Reading an antibody interface on a YCII-related protein

The surface our antibody covers is mostly helical, rich in charged side chains, and bordered by loops and a bit of strand. It belongs to a YCII-related domain-containing protein from Actinomycetaceae. Every structure and binding outcome here comes from a model's prediction, not from measurement.

The target: MSTFAVIYTYDPAQTALTTEVRPRHREFLKMLFDKGALKASGPMAGGRALIVVDAESENKARELLADDPFNKAGVLANVEIAEWTVIYGPWA

The starting antibody Fv: VH: EVQLVQSGAEVKKPGESLRISCKGSGYTFTDFYIEWVRQMPGKGLEWMGDIYPFDSETNYSPSFQGHVTISADKSISTAYLQWSSLKASDTAMYYCARGGEYTGVTFAYWGQGTLVTVSS VL: DIVMTQTPLSLPVTPGEPASISCKSSQSLLNKKDGINYVTWYLQKPGQSPQLLIYWASNRFSGVPDRFSGSGSGTDFTLKISRVEAEDVGVYYCQNSRYLPLTFGQGTKLEIK

The predicted pose of the binder on its target:
Amino acid sequence: MSTFAVIYTYDPAQTALTTEVRPRHREFLKMLFDKGALKASGPMAGGRALIVVDAESENKARELLADDPFNKAGVLANVEIAEWTVIYGPWA
Amino acid sequence: EVQLVQSGAEVKKPGESLRISCKGSGYTFTDFYIEWVRQMPGKGLEWMGDIYPFDSETNYSPSFQGHVTISADKSISTAYLQWSSLKASDTAMYYCARGGEYTGVTFAYWGQGTLVTVSS
Amino acid sequence: DIVMTQTPLSLPVTPGEPASISCKSSQSLLNKKDGINYVTWYLQKPGQSPQLLIYWASNRFSGVPDRFSGSGSGTDFTLKISRVEAEDVGVYYCQNSRYLPLTFGQGTKLEIK
Repeated sequence: MSTFAVIYTYDPAQTALTTEVRPRHREFLKMLFDKGALKASGPMAGGRALIVVDAESENKARELLADDPFNKAGVLANVEIAEWTVIYGPWA
Repeated sequence: EVQLVQSGAEVKKPGESLRISCKGSGYTFTDFYIEWVRQMPGKGLEWMGDIYPFDSETNYSPSFQGHVTISADKSISTAYLQWSSLKASDTAMYYCARGGEYTGVTFAYWGQGTLVTVSS
Repeated sequence: DIVMTQTPLSLPVTPGEPASISCKSSQSLLNKKDGINYVTWYLQKPGQSPQLLIYWASNRFSGVPDRFSGSGSGTDFTLKISRVEAEDVGVYYCQNSRYLPLTFGQGTKLEIK
């Protein structure tokens, strides 16, 4: 089990749709949080969001987020995923 | 229960400033955009713009860009619509609205409206 | 900007009869990625704030009677009332929910004759 940092970059041409879908995205992330898979999430400056999850691998992290309503609606211009070794933090 | 409660009616003169408010309750205020809609007397609905109170991201209709300012104070769950210099043509009913639980720009909840009258 | 064109603008109806309102958009409101048409319908009863009727072109909002239905795809959308009741009087608006700026149709005034 490893920690992964996931950065979403929103497509600015899809702002209306992003706003439309955001309540479903929040519900989806709440479900992952209640299961213990999601450790943190929140918006970042520059039309981005950080999502921190625990998963067995990068592929499993992608699978965990595959059903995110933002992915289904096509509002993300980019998704970055990297294994993150936590040195300082409440998860260390 | 989700509620949006707007400030009371205003009677103003051209050139005066004005700020009207929309207070949200019964939900997490920072989770949803607050939308502003104008309805001129006897006319239809016009989307003016919105704000995401979490980070104050705003969007304006081109028709209202530079004429109004949309803001929010998340500490008191309140969004604002303001004019620095009112015109007679600003006479209208102004609504705030919020999206549904699953449909963020489908306005499921509406304030009662604030009537603004601008006359000499 | 997406123009939403409603027809008719005035709709006198005998109680118990059906009513139909057309809404045409200047661009497709279908998102091909999720298959959803982002069109919304509202009713504004006399002296009241607007109320949501239909979202995603065809989904009734909670508490909306089943005599109201929405249909259409792409650029052509229709709101139907199977049997008009006195409480259905007001102005009906369609809305582009797909692209900014969000835009409304001109409204269709439904009244009892």

Antibody residues carry H: or L: for the heavy or light chain and are numbered sequentially along each chain. Residues without a prefix are the target's. Each mutant is built on and compared with the current lead, initially the starting antibody.

What happens with H:D31Y + H:G100L, in CDR-H1 and CDR-H3? The result is a predicted loss. H:D31 forms a salt bridge with R26, whereas tyrosine only rests against it. Position H:100 just grazes P23 either way, so the missing charge is the likelier cause.

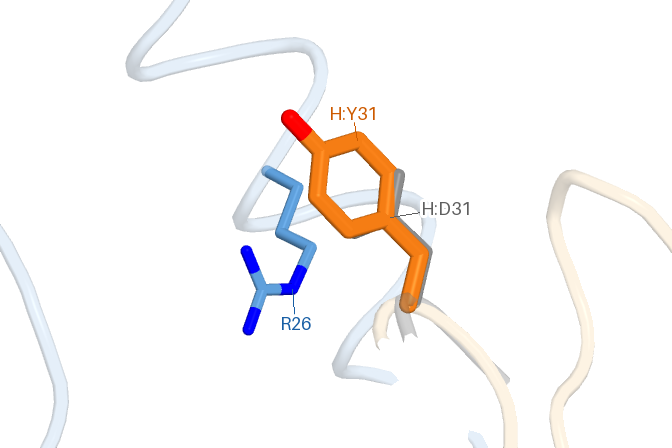
H:D31Y beside R26, with the old side chain gray, the new one orange and target residues blue. Here and below, any dashes link polar atoms that lie close in one sampled model; the text follows the consensus of the predictions, so the two can differ.

How does H:Y52L + H:E101Q + L:K33I + L:Y99Q fare? It is far less likely to bind, by the model, which finds no reliable placement for it. In the lead, H:Y52 of CDR-H2 lies against R22 and hydrogen bonds to R26, a bond leucine's side chain cannot make. L:K33 touches G74, and the other two sit at the fringe. The blame cannot be divided among them.

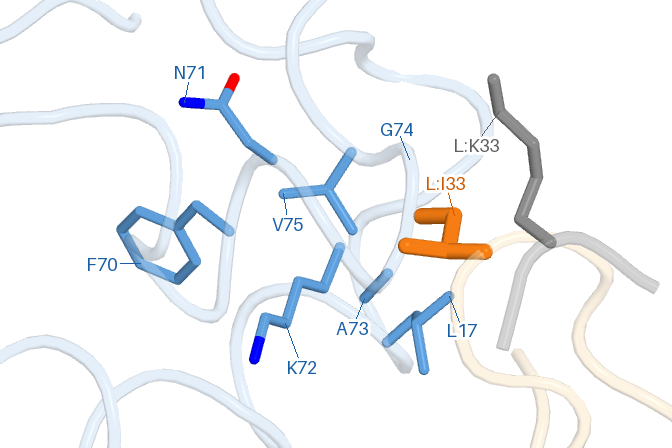
L:K33I laid onto the earlier design's pose, near K72, A73 and G74.

What about H:G99D alone, at the base of CDR-H3? It is predicted to destabilize the complex severely, leaving no dependable pose. The glycine has no consistent target contact, so contacts do not explain this. Perhaps the loop has no room there for a charged side chain.

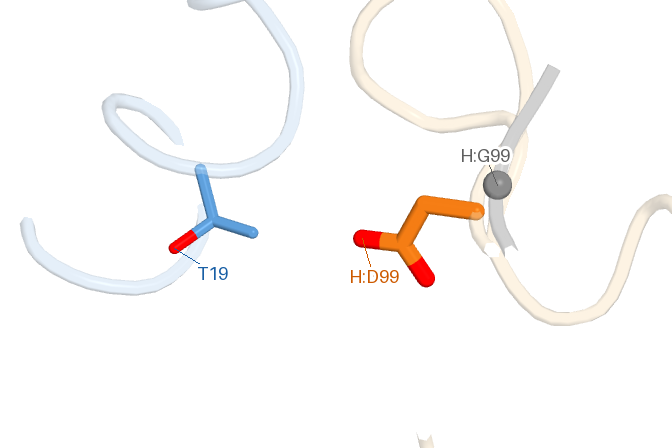
H:G99D laid onto the earlier design's pose, with T19.

And H:F54V, in CDR-H2? Here we get a large predicted gain, and a new lead. Phenylalanine sits against P43 on the strand, while valine hardly reaches it. Less contact does not itself account for the gain, though a smaller side chain may let the rest of the antibody settle better.

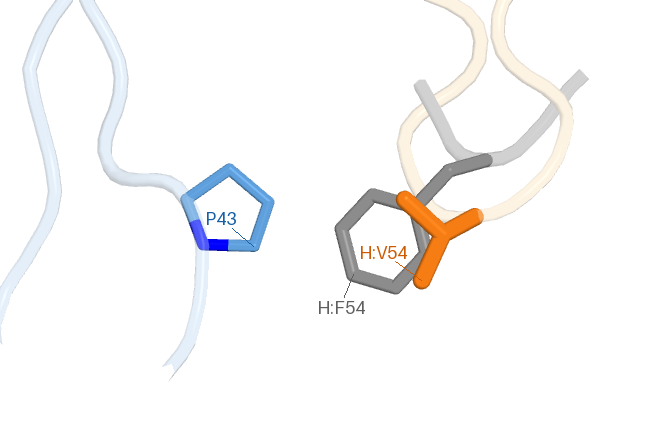
H:F54V next to P43.

What does H:T103S + L:L100Y do, with a substitution in each CDR3? The mutant is more likely to bind, by the model, and becomes the lead. Where threonine leans on E20, serine hydrogen bonds to it. The tyrosine keeps leucine's contact with T15 and A16 and adds a hydrogen bond to T19. Either hydroxyl, or both, could be responsible.

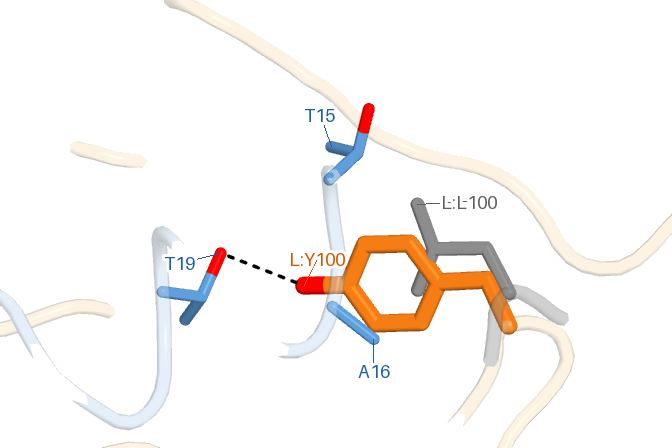
L:L100Y with T15, A16 and T19.

Where does H:Y33F + L:N31R + L:K33E + L:L102F take us? To a large predicted loss, with no trustworthy pose. In the current lead, H:Y33 lies on T19 and hydrogen bonds to R22, and phenylalanine lacks its hydroxyl. In CDR-L1, L:N31 bonds to the backbone of A73 and L:K33 rests on that residue, so changing both may unsettle this edge. L:L102 only brushes A16.

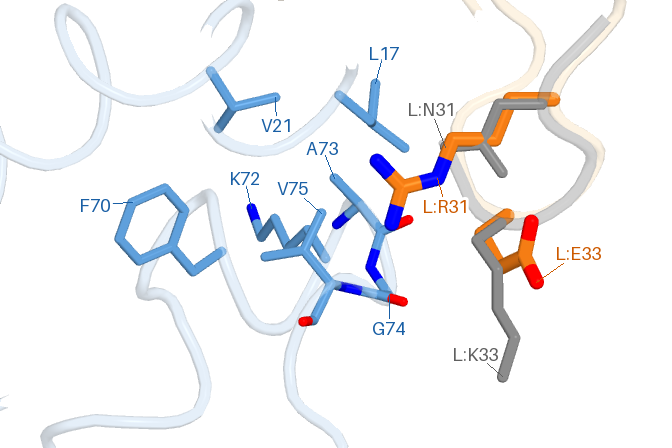
L:N31R + L:K33E laid onto the earlier design's pose, near L17, A73 and G74.

How would you rate H:D31S + H:Y33Q + H:G104E + L:L102G? The model makes it much less likely to bind and cannot place it with confidence. Serine gives up the charge that pairs with R26, and glutamine replaces the ring on T19. H:G104 holds E20 through backbone hydrogen bonds, so glutamate there would bring bulk and negative charge close to another acid. Any of these could contribute.

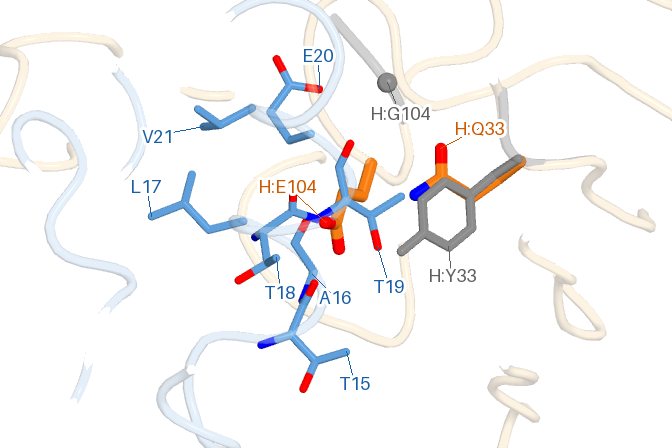
H:G104E + H:Y33Q laid onto the earlier design's pose, with the stretch from T15 to V21.

What comes of H:Y102G + L:F61Y + L:R98K + L:Y100L? A steep predicted loss follows. In CDR-L3, lysine drops the arginine's hydrogen bond to Q14, and leucine drops the tyrosine's bond to T19. Glycine at H:102 keeps the backbone bond to R24 but has no ring to lay against it. L:61 stays clear of the target. The lost CDR-L3 bonds are plausible culprits, though neither is tested alone.

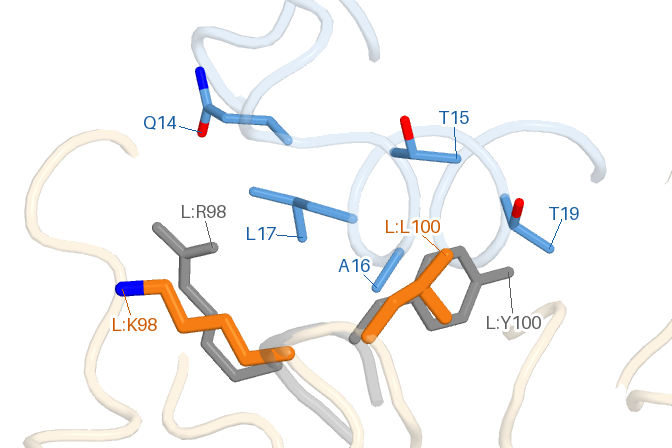
L:Y100L + L:R98K with Q14, T15, A16 and T19.

Now, what of H:D55N + H:S103G + L:Y38S + L:R98G? These are predicted to destabilize the complex greatly, and no convincing pose emerges. H:D55 only skims P43, but the others remove working side chains. H:S103 bonds to E20 and L:R98 to Q14, while L:Y38 covers L17 and E20 and bonds to R24. Together, that is probably too much to give up.

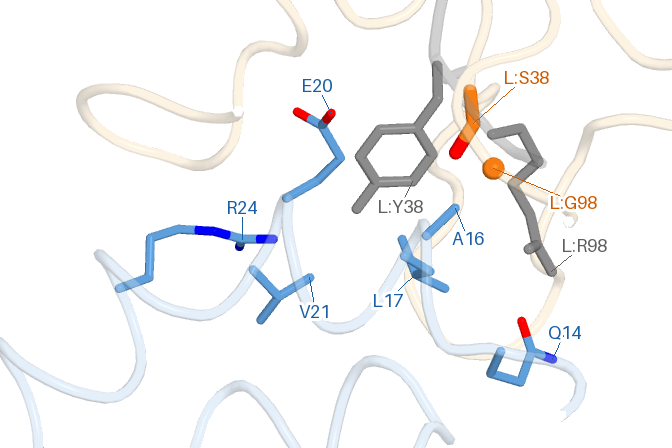
L:Y38S + L:R98G with Q14, L17, E20 and R24.

What would you expect from H:Y33D + H:G100S + H:Y102G + L:N31H? This is a predicted gain, and all four are carried forward. Aspartate stays on T19 and replaces the hydrogen bond to R22 with a salt bridge. Histidine keeps the bond to the A73 backbone and also reaches the nonpolar L17. H:G102 retains its backbone bond to R24, so the ring appears dispensable here, and H:S100 still only grazes P23.

Nearby, H:T30 gains a backbone bond to R26 and H:V54 settles onto P43. H:D31 loses its packing on R26 but keeps the salt bridge, and L:D34 leaves A73. The new charge pair is an attractive explanation, but no mutant isolates it.

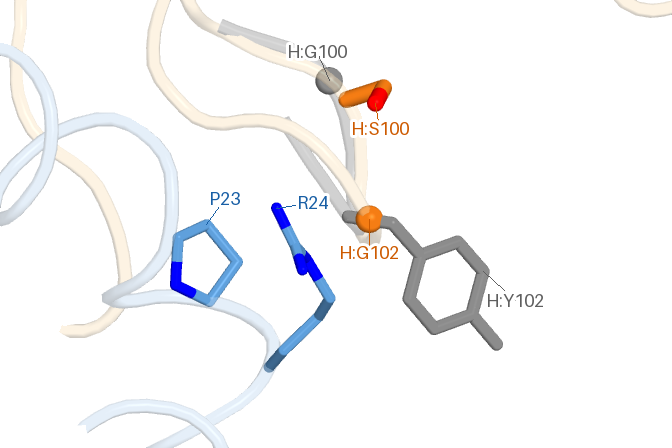
H:Y102G + H:G100S beside P23 and R24.

Suppose we make H:D33Y + H:G102Y + H:S103T + L:H31N, restoring four starting residues? The mutant is less likely to bind, by the model. The tyrosines add a hydrogen bond to T19 and packing on R24. These apparently do not make up for losing the R22 salt bridge, serine's bond to E20, histidine's contact with L17 and the H:T30 bond to R26.

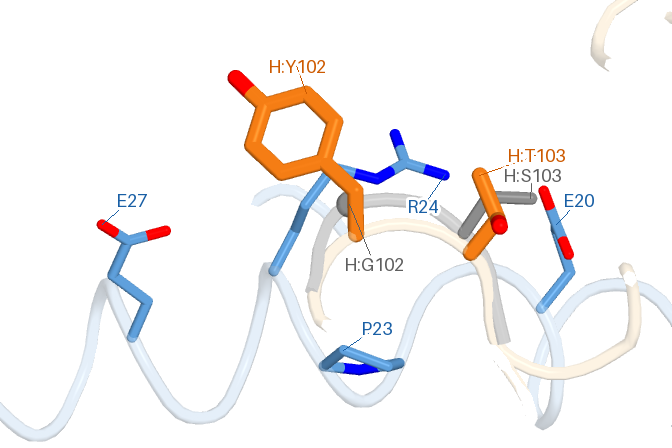
H:G102Y + H:S103T with E20, P23, R24 and E27.

How does the complex respond to H:D31E + H:D50Y + H:S100T + L:Y38W? The predicted loss is large, and the pose becomes uncertain. Glutamate keeps the charge facing R26 but lengthens its reach. H:D50 and H:S100 lightly touch T19 and P23, and L:Y38 lies on L17 and E20. Every replacement is bigger, so crowding is a reasonable guess.

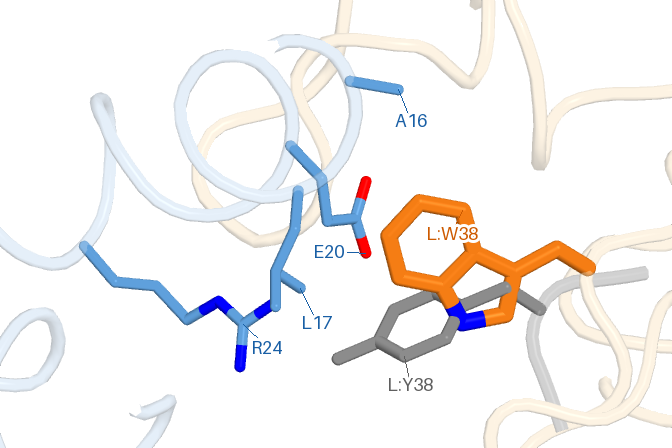
L:Y38W with A16, L17, E20 and R24.

What follows from L:Y38E + L:R98M? The pair is predicted to destabilize the complex. Glutamate gives up the contact with L17 and sets a negative charge beside E20, where repulsion is expected. Methionine loses the hydrogen bond to Q14. The effects seem to spread, as H:V105 loses its backbone bond to E20 and L:W56 its packing on R24.

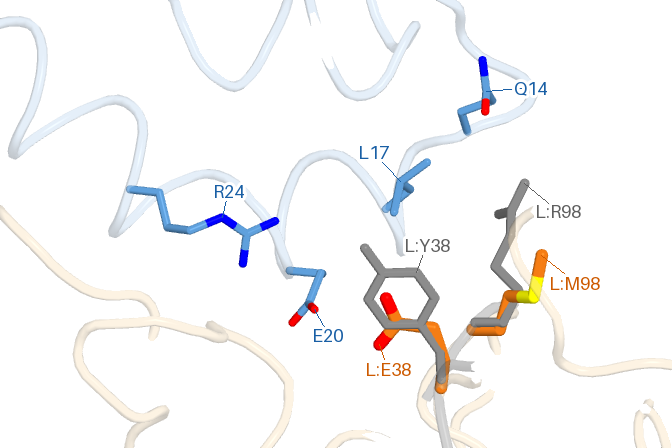
L:Y38E + L:R98M with Q14, L17, E20 and R24.

And if we try H:D33Y + H:S103I? Binding becomes far less likely, by the model, with no pose it can settle on. Neither the R22 salt bridge nor serine's bond to E20 can survive. Since earlier leads accommodate tyrosine at H:33, a branched, nonpolar isoleucine near E20 is suspect, alone or in combination.

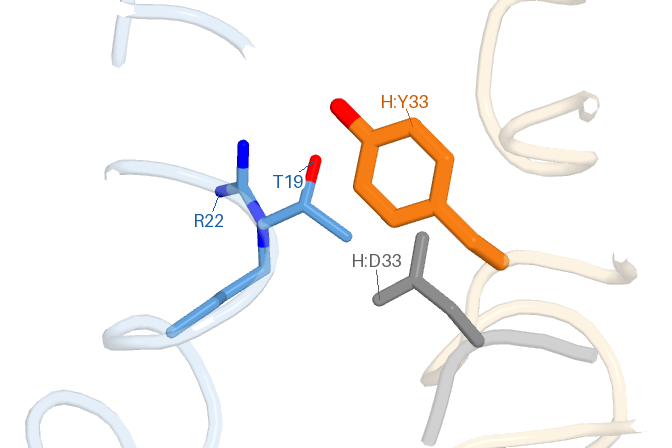
H:D33Y with T19 and R22.

What does H:S103R do by itself? It brings a predicted loss. Although opposite in charge to E20, the arginine only lies against it, forming no salt bridge and losing serine's hydrogen bond. This position seems to suit a short donor that meets the acid at the right angle.

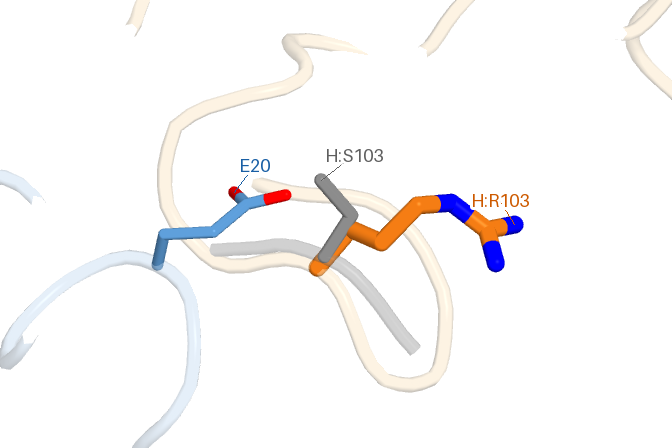
H:S103R beside E20.

The best design overall therefore carries H:Y33D + H:F54V + H:G100S + H:Y102G + H:T103S + L:N31H + L:L100Y. It shows a large predicted gain over the start, with a confidently modelled interface.

Its sequence: VH: EVQLVQSGAEVKKPGESLRISCKGSGYTFTDFDIEWVRQMPGKGLEWMGDIYPVDSETNYSPSFQGHVTISADKSISTAYLQWSSLKASDTAMYYCARGSEGSGVTFAYWGQGTLVTVSS VL: DIVMTQTPLSLPVTPGEPASISCKSSQSLLHKKDGINYVTWYLQKPGQSPQLLIYWASNRFSGVPDRFSGSGSGTDFTLKISRVEAEDVGVYYCQNSRYYPLTFGQGTKLEIK

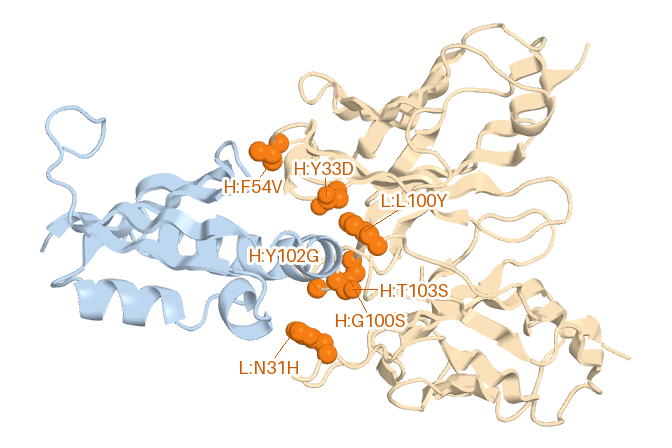
The whole final complex, with the target pale blue, the binder pale orange and side chains that differ from the start as orange spheres.

So what does this target want? The predictions favor aspartates at H:33 and H:31 for R22 and R26, supported by tyrosine at H:52. Around E20, they favor hydrogen bond donors: serine at H:103, the backbone of H:G104 and H:V105, and L:W56. The backbone at H:102 holds R24, and a modest valine at H:54 suits P43.

On the light chain, the model prefers tyrosine at L:100 for T15, A16 and T19, arginine at L:98 for Q14, tyrosine at L:38 over L17 and E20, and histidine at L:31 between L17 and A73. Many of these preferences come from combined substitutions and remain tentative. The predictions argue against acids near E20, bulky side chains at H:103, aspartate in place of H:G99, and giving up the charge that faces R26.